The target was the fetuin-A-type cystatin domain of antihemorrhagic factor cHLP-A, from the pit viper Gloydius brevicauda. The site was a stretch of beta sheet mixing hydrophobic and charged side chains, together with neighboring loops and part of a helix.

Target sequence: RNCPKCPILLPPNDPHVVDSVEYVLNKHNEKLSGHVYEVLEISRGQHKYEPEAFYVEFAIVEVNCTAQEARDGHHQCHPYTAGEDHIAFCRATVFRSHASLEKPKDENFESDCV

The starting binder, an antibody Fv: VH: QVQLVQSGAEVKKPGSSVKVSCKASGGIRGYLSIHWVRQAPGQGLEWMGIILPVFGTILYNQRFKGRVTITADESTSTAYMELSSLRSEDTAVYYCARLLVWTRLKGLRDVWGQGTLVTVSS VL: DIVMTQTPLSLSVTPGQPASISCRSSQSLLSSYGYTDLHWYLQKPGQSPQLLIYEVSNRASGVPDRFSGSGSGTDFTLKISRVEAEDVGVYYCMQAFQWPLTFGQGTKLEIK

In silico complex, binder last:
Amino acid sequence: RNCPKCPILLPPNDPHVVDSVEYVLNKHNEKLSGHVYEVLEISRGQHKYEPEAFYVEFAIVEVNCTAQEARDGHHQCHPYTAGEDHIAFCRATVFRSHASLEKPKDENFESDCV
Amino acid sequence: QVQLVQSGAEVKKPGSSVKVSCKASGGIRGYLSIHWVRQAPGQGLEWMGIILPVFGTILYNQRFKGRVTITADESTSTAYMELSSLRSEDTAVYYCARLLVWTRLKGLRDVWGQGTLVTVSS
Amino acid sequence: DIVMTQTPLSLSVTPGQPASISCRSSQSLLSSYGYTDLHWYLQKPGQSPQLLIYEVSNRASGVPDRFSGSGSGTDFTLKISRVEAEDVGVYYCMQAFQWPLTFGQGTKLEIK
């Protein structure tokens, strides 16, 4: 049976999934005073309806850069390749205030990174 | 480094079940995603499903239609794959793996278990 | 499901000669972000599969530069410029563009 209002599973590389992950990650990094994180892997993406939103699950890894160094286009940031202490797992729901927004804005979102 | 070590070979009768374990050891204890892939003798690779242990997210290849159950025990860093209602065509080597399917980082590599032969015969 | 079709299914190559393996997907593997989720694996005799090439053309860590990948959209190629005895095994392409993940049938490479 069709369910037109049920969440739709999206490929992890779907533009809205990627944009949502990047938005949440950027907000996560803005709160950091030390090294920042980069996306390690996107594992799940869903398009939800009523309210319209994108639900994402992804992992992030600490890199050897501060926020300032990451903004410097000449600095290479390398992930820490060992140890569980450098990886966090995030889930997030990024709400849309209007249909067809191209990228998330400073609108409602919820996230939890552990 | 990270290693995936699987349980030993098993011989099963049709209609029974098998549960293969996959223990993670080394630097990373809670793997991002654990995939299960099987390979019948002389055949290619067939993806069975994925678990993300932290959130318990599980996706299955629908061709197994509820016969496969994937679980994980975070406290022991072990993932499990159980295949029920075994048939002779389920005879295969079963692998667990951490695949770099959607990574944004370069230079990382997959980690595969050594494989577990499951033989289904009368 | 995205069907991955490899040709040839078997290759017999004189050492030092080039080899080429084709992989075709039933639909485009190009994301709108420019990523192409096409990967190549090698399974040597008696071993687990190992990643060889990721995202069409990038060699995995430790892979010799005689291996190269190319292609776009639905048509992809793995090339070995000079086949060596250690290259024996079965080569698989795999798409990670959408669920379920799917592999090609495999191409067995043997030395003459």

Numbering is sequential along each chain; binder residues are marked VH or VL, and unmarked residues belong to the target. Every structure and every effect on binding described here came from computation, not experiment. Each candidate was compared with the parent, the best design up to that point.

The first candidate carried VH G30→Y + VH L105→I. The glycine, in CDR-H1, only grazed E84, while the leucine, in CDR-H3, lay against L40, V61 and P79. The pair ranked higher and was carried forward. The tyrosine covered G83 and E84 and hydrogen-bonded to the T81 backbone, and the isoleucine kept L40 and P79. Fuller coverage of that target loop may have helped, though neither substitution was isolated.

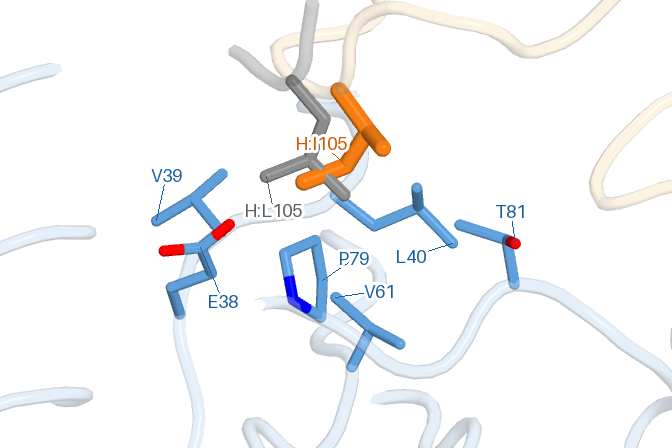
VH L105→I is shown with the old side chain gray, the new one orange, and target residues including L40, V61 and P79 blue. In every panel, a dashed line is a polar contact in that particular model; only those that persist from model to model count as bonds in the text.

Next came VH L32→I + VH T57→H + VL Q98→L. The leucine had touched L40, E41, I87 and F89; the CDR-H2 threonine had met R44 and hydrogen-bonded to E57; the CDR-L3 glutamine had brushed P11. Ranking slightly higher, this candidate became the parent. The isoleucine contacted L40, E41 and A59, the histidine hydrogen-bonded to R44, and the new leucine rested on P11. Any of these could have supplied the small gain.

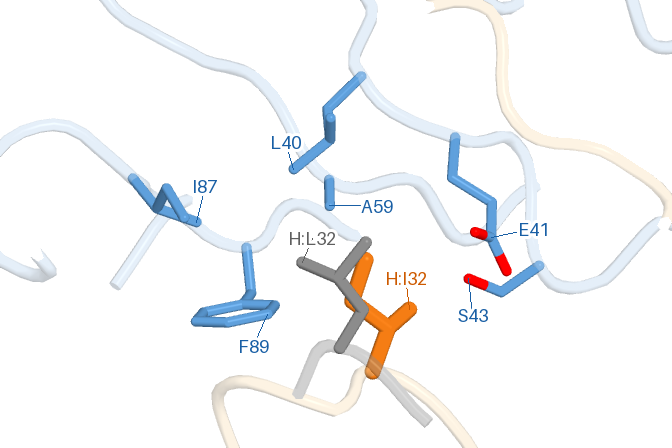
VH L32→I is shown among L40, E41, A59, I87 and F89.

VH T103→V replaced a CDR-H3 threonine that hydrogen-bonded to the L40 backbone. The ranking hardly moved, and the parent stayed. Valine, similar in shape but lacking the hydroxyl, leaned on E41, perhaps offsetting the lost bond.

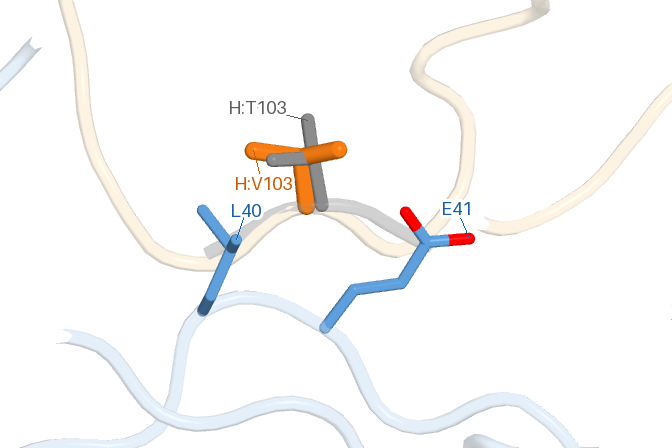
VH T103→V is shown beside L40 and E41.

In CDR-L1, VL Y35→I changed a tyrosine resting against N13. It was computed to be neutral and was not kept. Isoleucine scarcely reached N13, suggesting that the ring's contact added little.

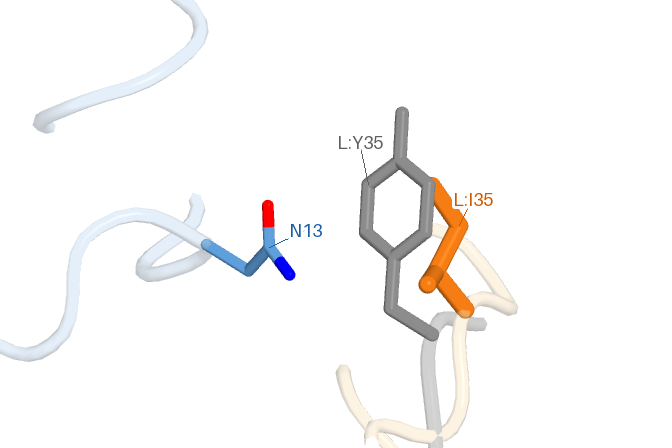
VL Y35→I is shown next to N13.

VH H57→T + VH T103→V altered residues hydrogen-bonded to R44 and the L40 backbone, respectively. This candidate ranked lower. The threonine bonded to R44 and E57, and the valine again met E41. Because the valine alone had been neutral, the cost probably lay with VH position 57 or the combination, but the contacts gave no clear reason.

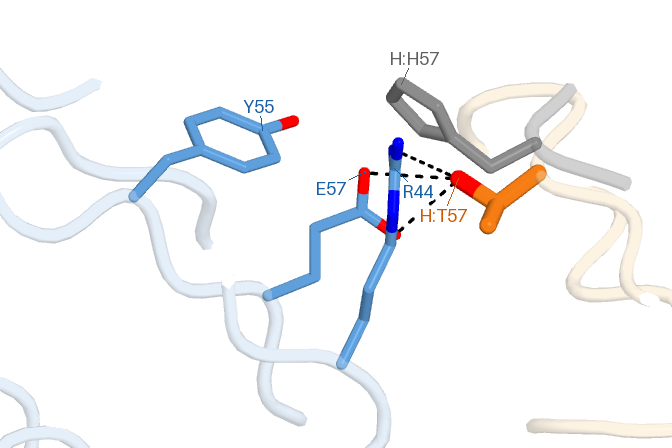
VH H57→T is shown with R44, Y55 and E57.

VH Y30→H put a smaller ring where tyrosine lay against E84 and F89. The substitution was computed to be unfavorable. Histidine hydrogen-bonded to E84 but left F89, and in CDR-H3, VH R104 lost its backbone pairing with L40, its bond to N13 and its contact with V39. That wider loosening may have outweighed the new hydrogen bond.

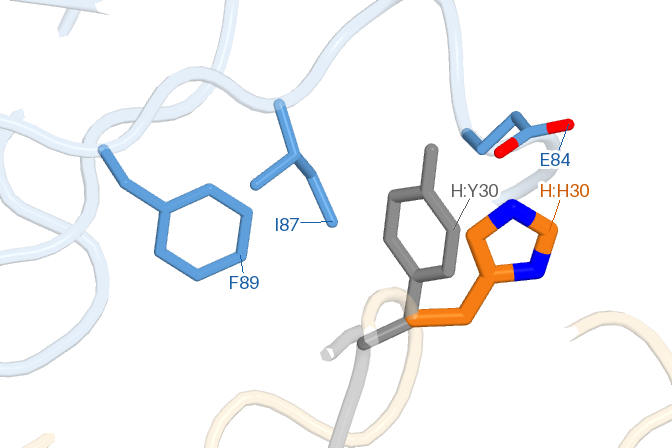
VH Y30→H is shown near E84, I87 and F89.

The following candidate combined VH I32→L + VH S33→T + VH H57→T + VH I58→S. In the parent, VH I32 touched L40, E41 and A59, VH S33 skimmed E41, VH H57 bonded to R44, and VH I58 had no lasting contact. The set ranked higher and took over as parent. Leucine regained F89, VH T33 lightly touched E41 and S43, VH T57 hydrogen-bonded to E57, and the VH S58 backbone bonded to R44. VH L52 also settled against E57 and F89. CDR-H2 may have sat better on the sheet as a whole, which would explain why VH T57 could appear in both a loss and a gain.

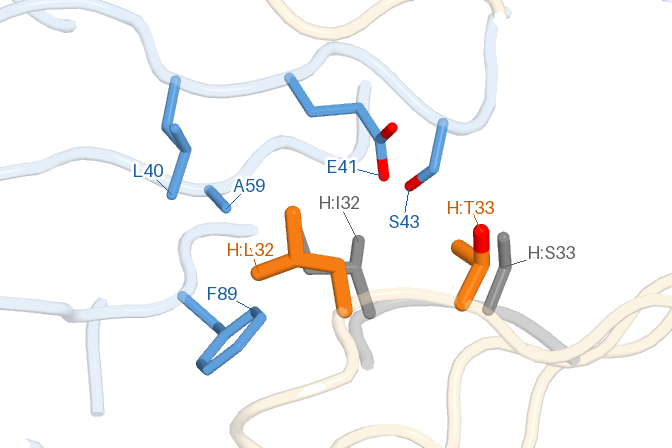
VH I32→L + VH S33→T are shown against L40, E41, S43, A59 and F89.

On this parent, VH T103→V replaced a threonine in only faint contact with L40 and E41. The two designs ranked about level, so threonine remained. Valine sat against E41 as before, implying that the hydroxyl was dispensable here too.

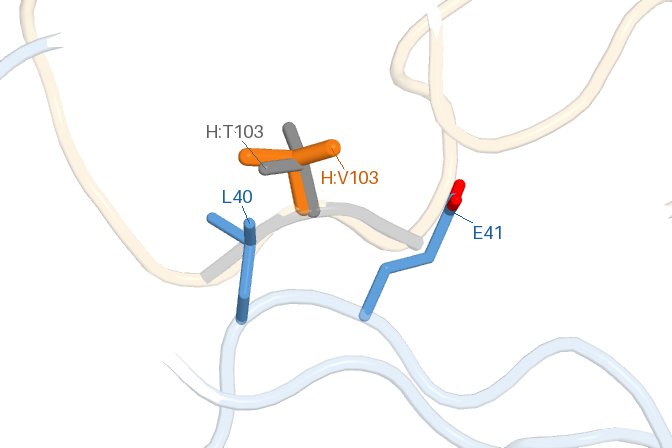
VH T103→V is shown with L40 and E41.

VH T57→D + VH W102→F changed the threonine bonded to E57 and a CDR-H3 tryptophan lying on P12. No appreciable difference was computed, and neither was retained. Aspartate brought a negative charge close to E57, while phenylalanine kept P12 and added E41. Like charges normally repel, so other contacts, including new ones from VH R29 to E84 and I87, may have compensated.

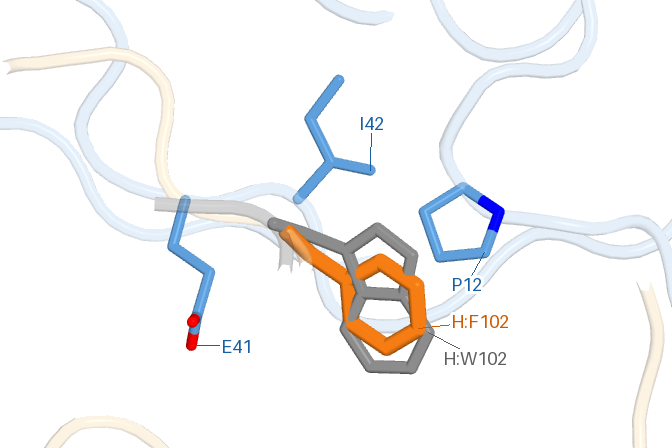
VH W102→F is shown beside P12, E41 and I42.

With VH Y30→R + VH S58→A + VL F97→L, the outgoing residues were a tyrosine against E84, a serine whose backbone bonded to R44, and a phenylalanine just reaching P11. The result was roughly a tie, leaving the parent in place. Arginine stayed against E84 and hydrogen-bonded to the A82 backbone, and leucine remained marginal at P11. Alanine preserved the R44 bond, presumably because a main-chain bond does not need serine's hydroxyl.

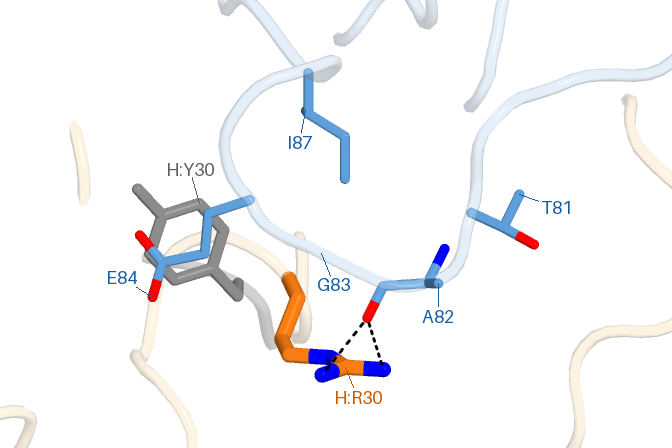
VH Y30→R is shown along T81, A82, G83 and E84.

VL Y35→L exchanged the ring beside N13 for an aliphatic side chain. It ranked alongside the parent and was set aside. Leucine made no persistent target contact, another sign that this position contributed little.

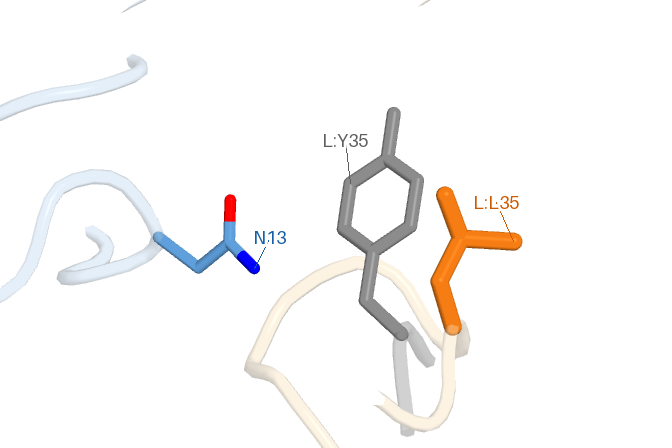
VL Y35→L is shown with N13.

VL L98→Q replaced the leucine resting on P11. This was computed to be slightly favorable and was carried forward. Glutamine hardly touched P11, but VH Y30 gained contact with A82 and a bond to the T81 backbone, and VH R29 bonded to the I87 backbone. The local contact did not explain the gain; a small shift in how the Fv sat might have.

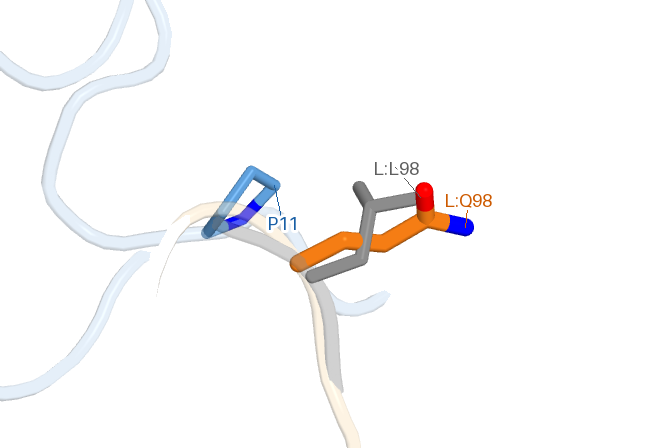
VL L98→Q is shown next to P11.

Another candidate joined VH L52→V + VH T103→V + VL Y33→N + VL Y35→N. The leucine had lain on E57 and F89, and the threonine had bonded to E41. VL Y33 had covered helix residues P15, V18 and D19, hydrogen-bonding to the last, and VL Y35 had touched N13. The combination ranked lower. Neither asparagine held a steady contact, VH V52 only grazed S43 and E57, and VH V103 met E41. Since VH position 103 and VL position 35 had tolerated change, lost packing from VH L52 or VL Y33 was the likelier cause, though neither was tested alone.

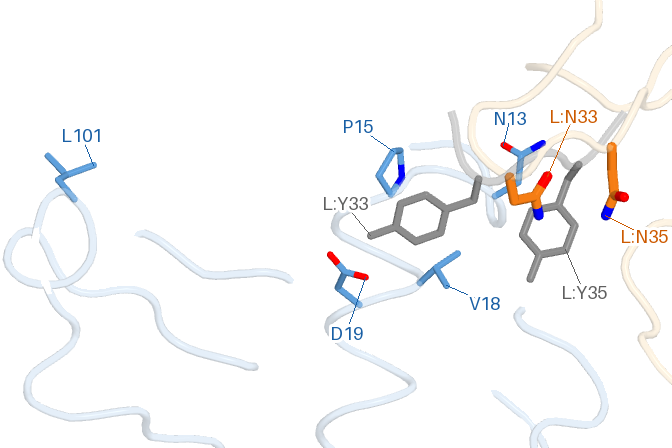
VL Y33→N + VL Y35→N are shown near N13, P15, V18 and D19.

In CDR-H2, VH L59→M swapped a leucine in contact with L9. The ranking was essentially unchanged, and leucine stayed. Methionine made the same contact, so either hydrophobic side chain seemed adequate.

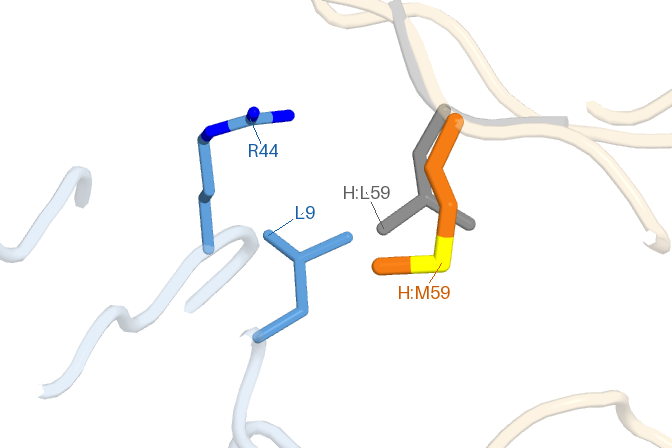
VH L59→M is shown with L9 and R44.

VH Y30→S + VL S32→F + VL Y33→M involved both chains. VH Y30 had spanned T81 through E84 and I87, VL S32 had brushed P15, and VL Y33 had covered the helix and bonded to D19. The candidate ranked about even with the parent and was not adopted. Serine barely reached E84, while phenylalanine lay on P15 and methionine on V18. The two VL residues apparently shared the helix packing, but the contacts did not explain why losing VH Y30 carried no net cost.

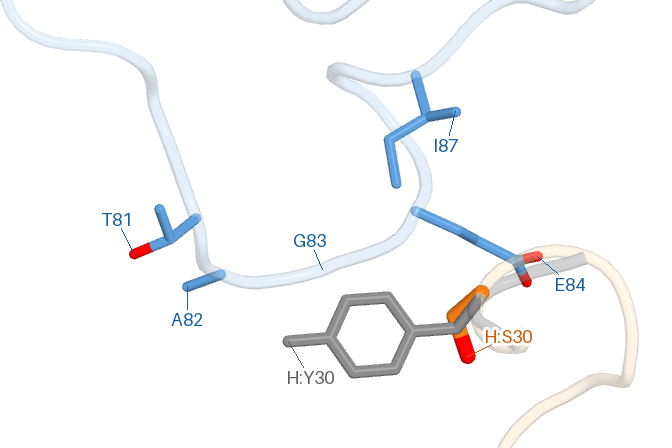
VH Y30→S is shown beside T81, A82, G83, E84 and I87.

The best design overall was the parent established by VL L98→Q, and it ranked far higher than the start, with a confidently predicted interface. Its net substitutions were VH G30→Y + VH S33→T + VH I58→S + VH L105→I, with VL back at its starting sequence.

Final sequence: VH: QVQLVQSGAEVKKPGSSVKVSCKASGGIRYYLTIHWVRQAPGQGLEWMGIILPVFGTSLYNQRFKGRVTITADESTSTAYMELSSLRSEDTAVYYCARLLVWTRIKGLRDVWGQGTLVTVSS VL: DIVMTQTPLSLSVTPGQPASISCRSSQSLLSSYGYTDLHWYLQKPGQSPQLLIYEVSNRASGVPDRFSGSGSGTDFTLKISRVEAEDVGVYYCMQAFQWPLTFGQGTKLEIK

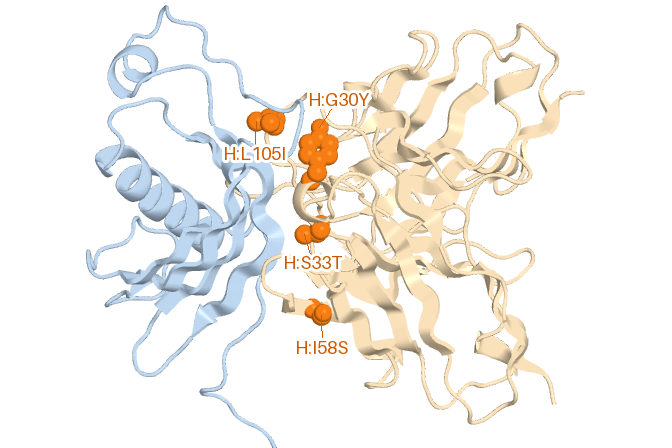
The whole final complex is shown with the target pale blue, the binder pale orange, and side chains that differ from the start as orange spheres.

The predictions favored a binder that covered the sheet around L40 and F89 with hydrophobic side chains, here VH L32, VH L52, VH V54, VH F55 and VH I105. Small hydroxyl residues met the acidic groups, VH T33 at E41 and VH T57 at E57, while main-chain bonds tied VH S58 to R44 and VH R104 to L40. Aromatic rings covered the rim: VH Y30 on the T81–E84 loop, VL Y33 on the helix, and VH W102 and VL W99 around P12. Several of these positions were never varied, and the net substitutions arrived in groups, so their individual worth remained an inference.

The predictions left room for valine at VH position 103, methionine at VH position 59 and aliphatic residues at VL position 35, and slightly preferred glutamine to leucine at VL position 98. They argued against histidine at VH position 30, and against shortening VH L52 and the CDR-L1 tyrosines together with nothing to take over their packing.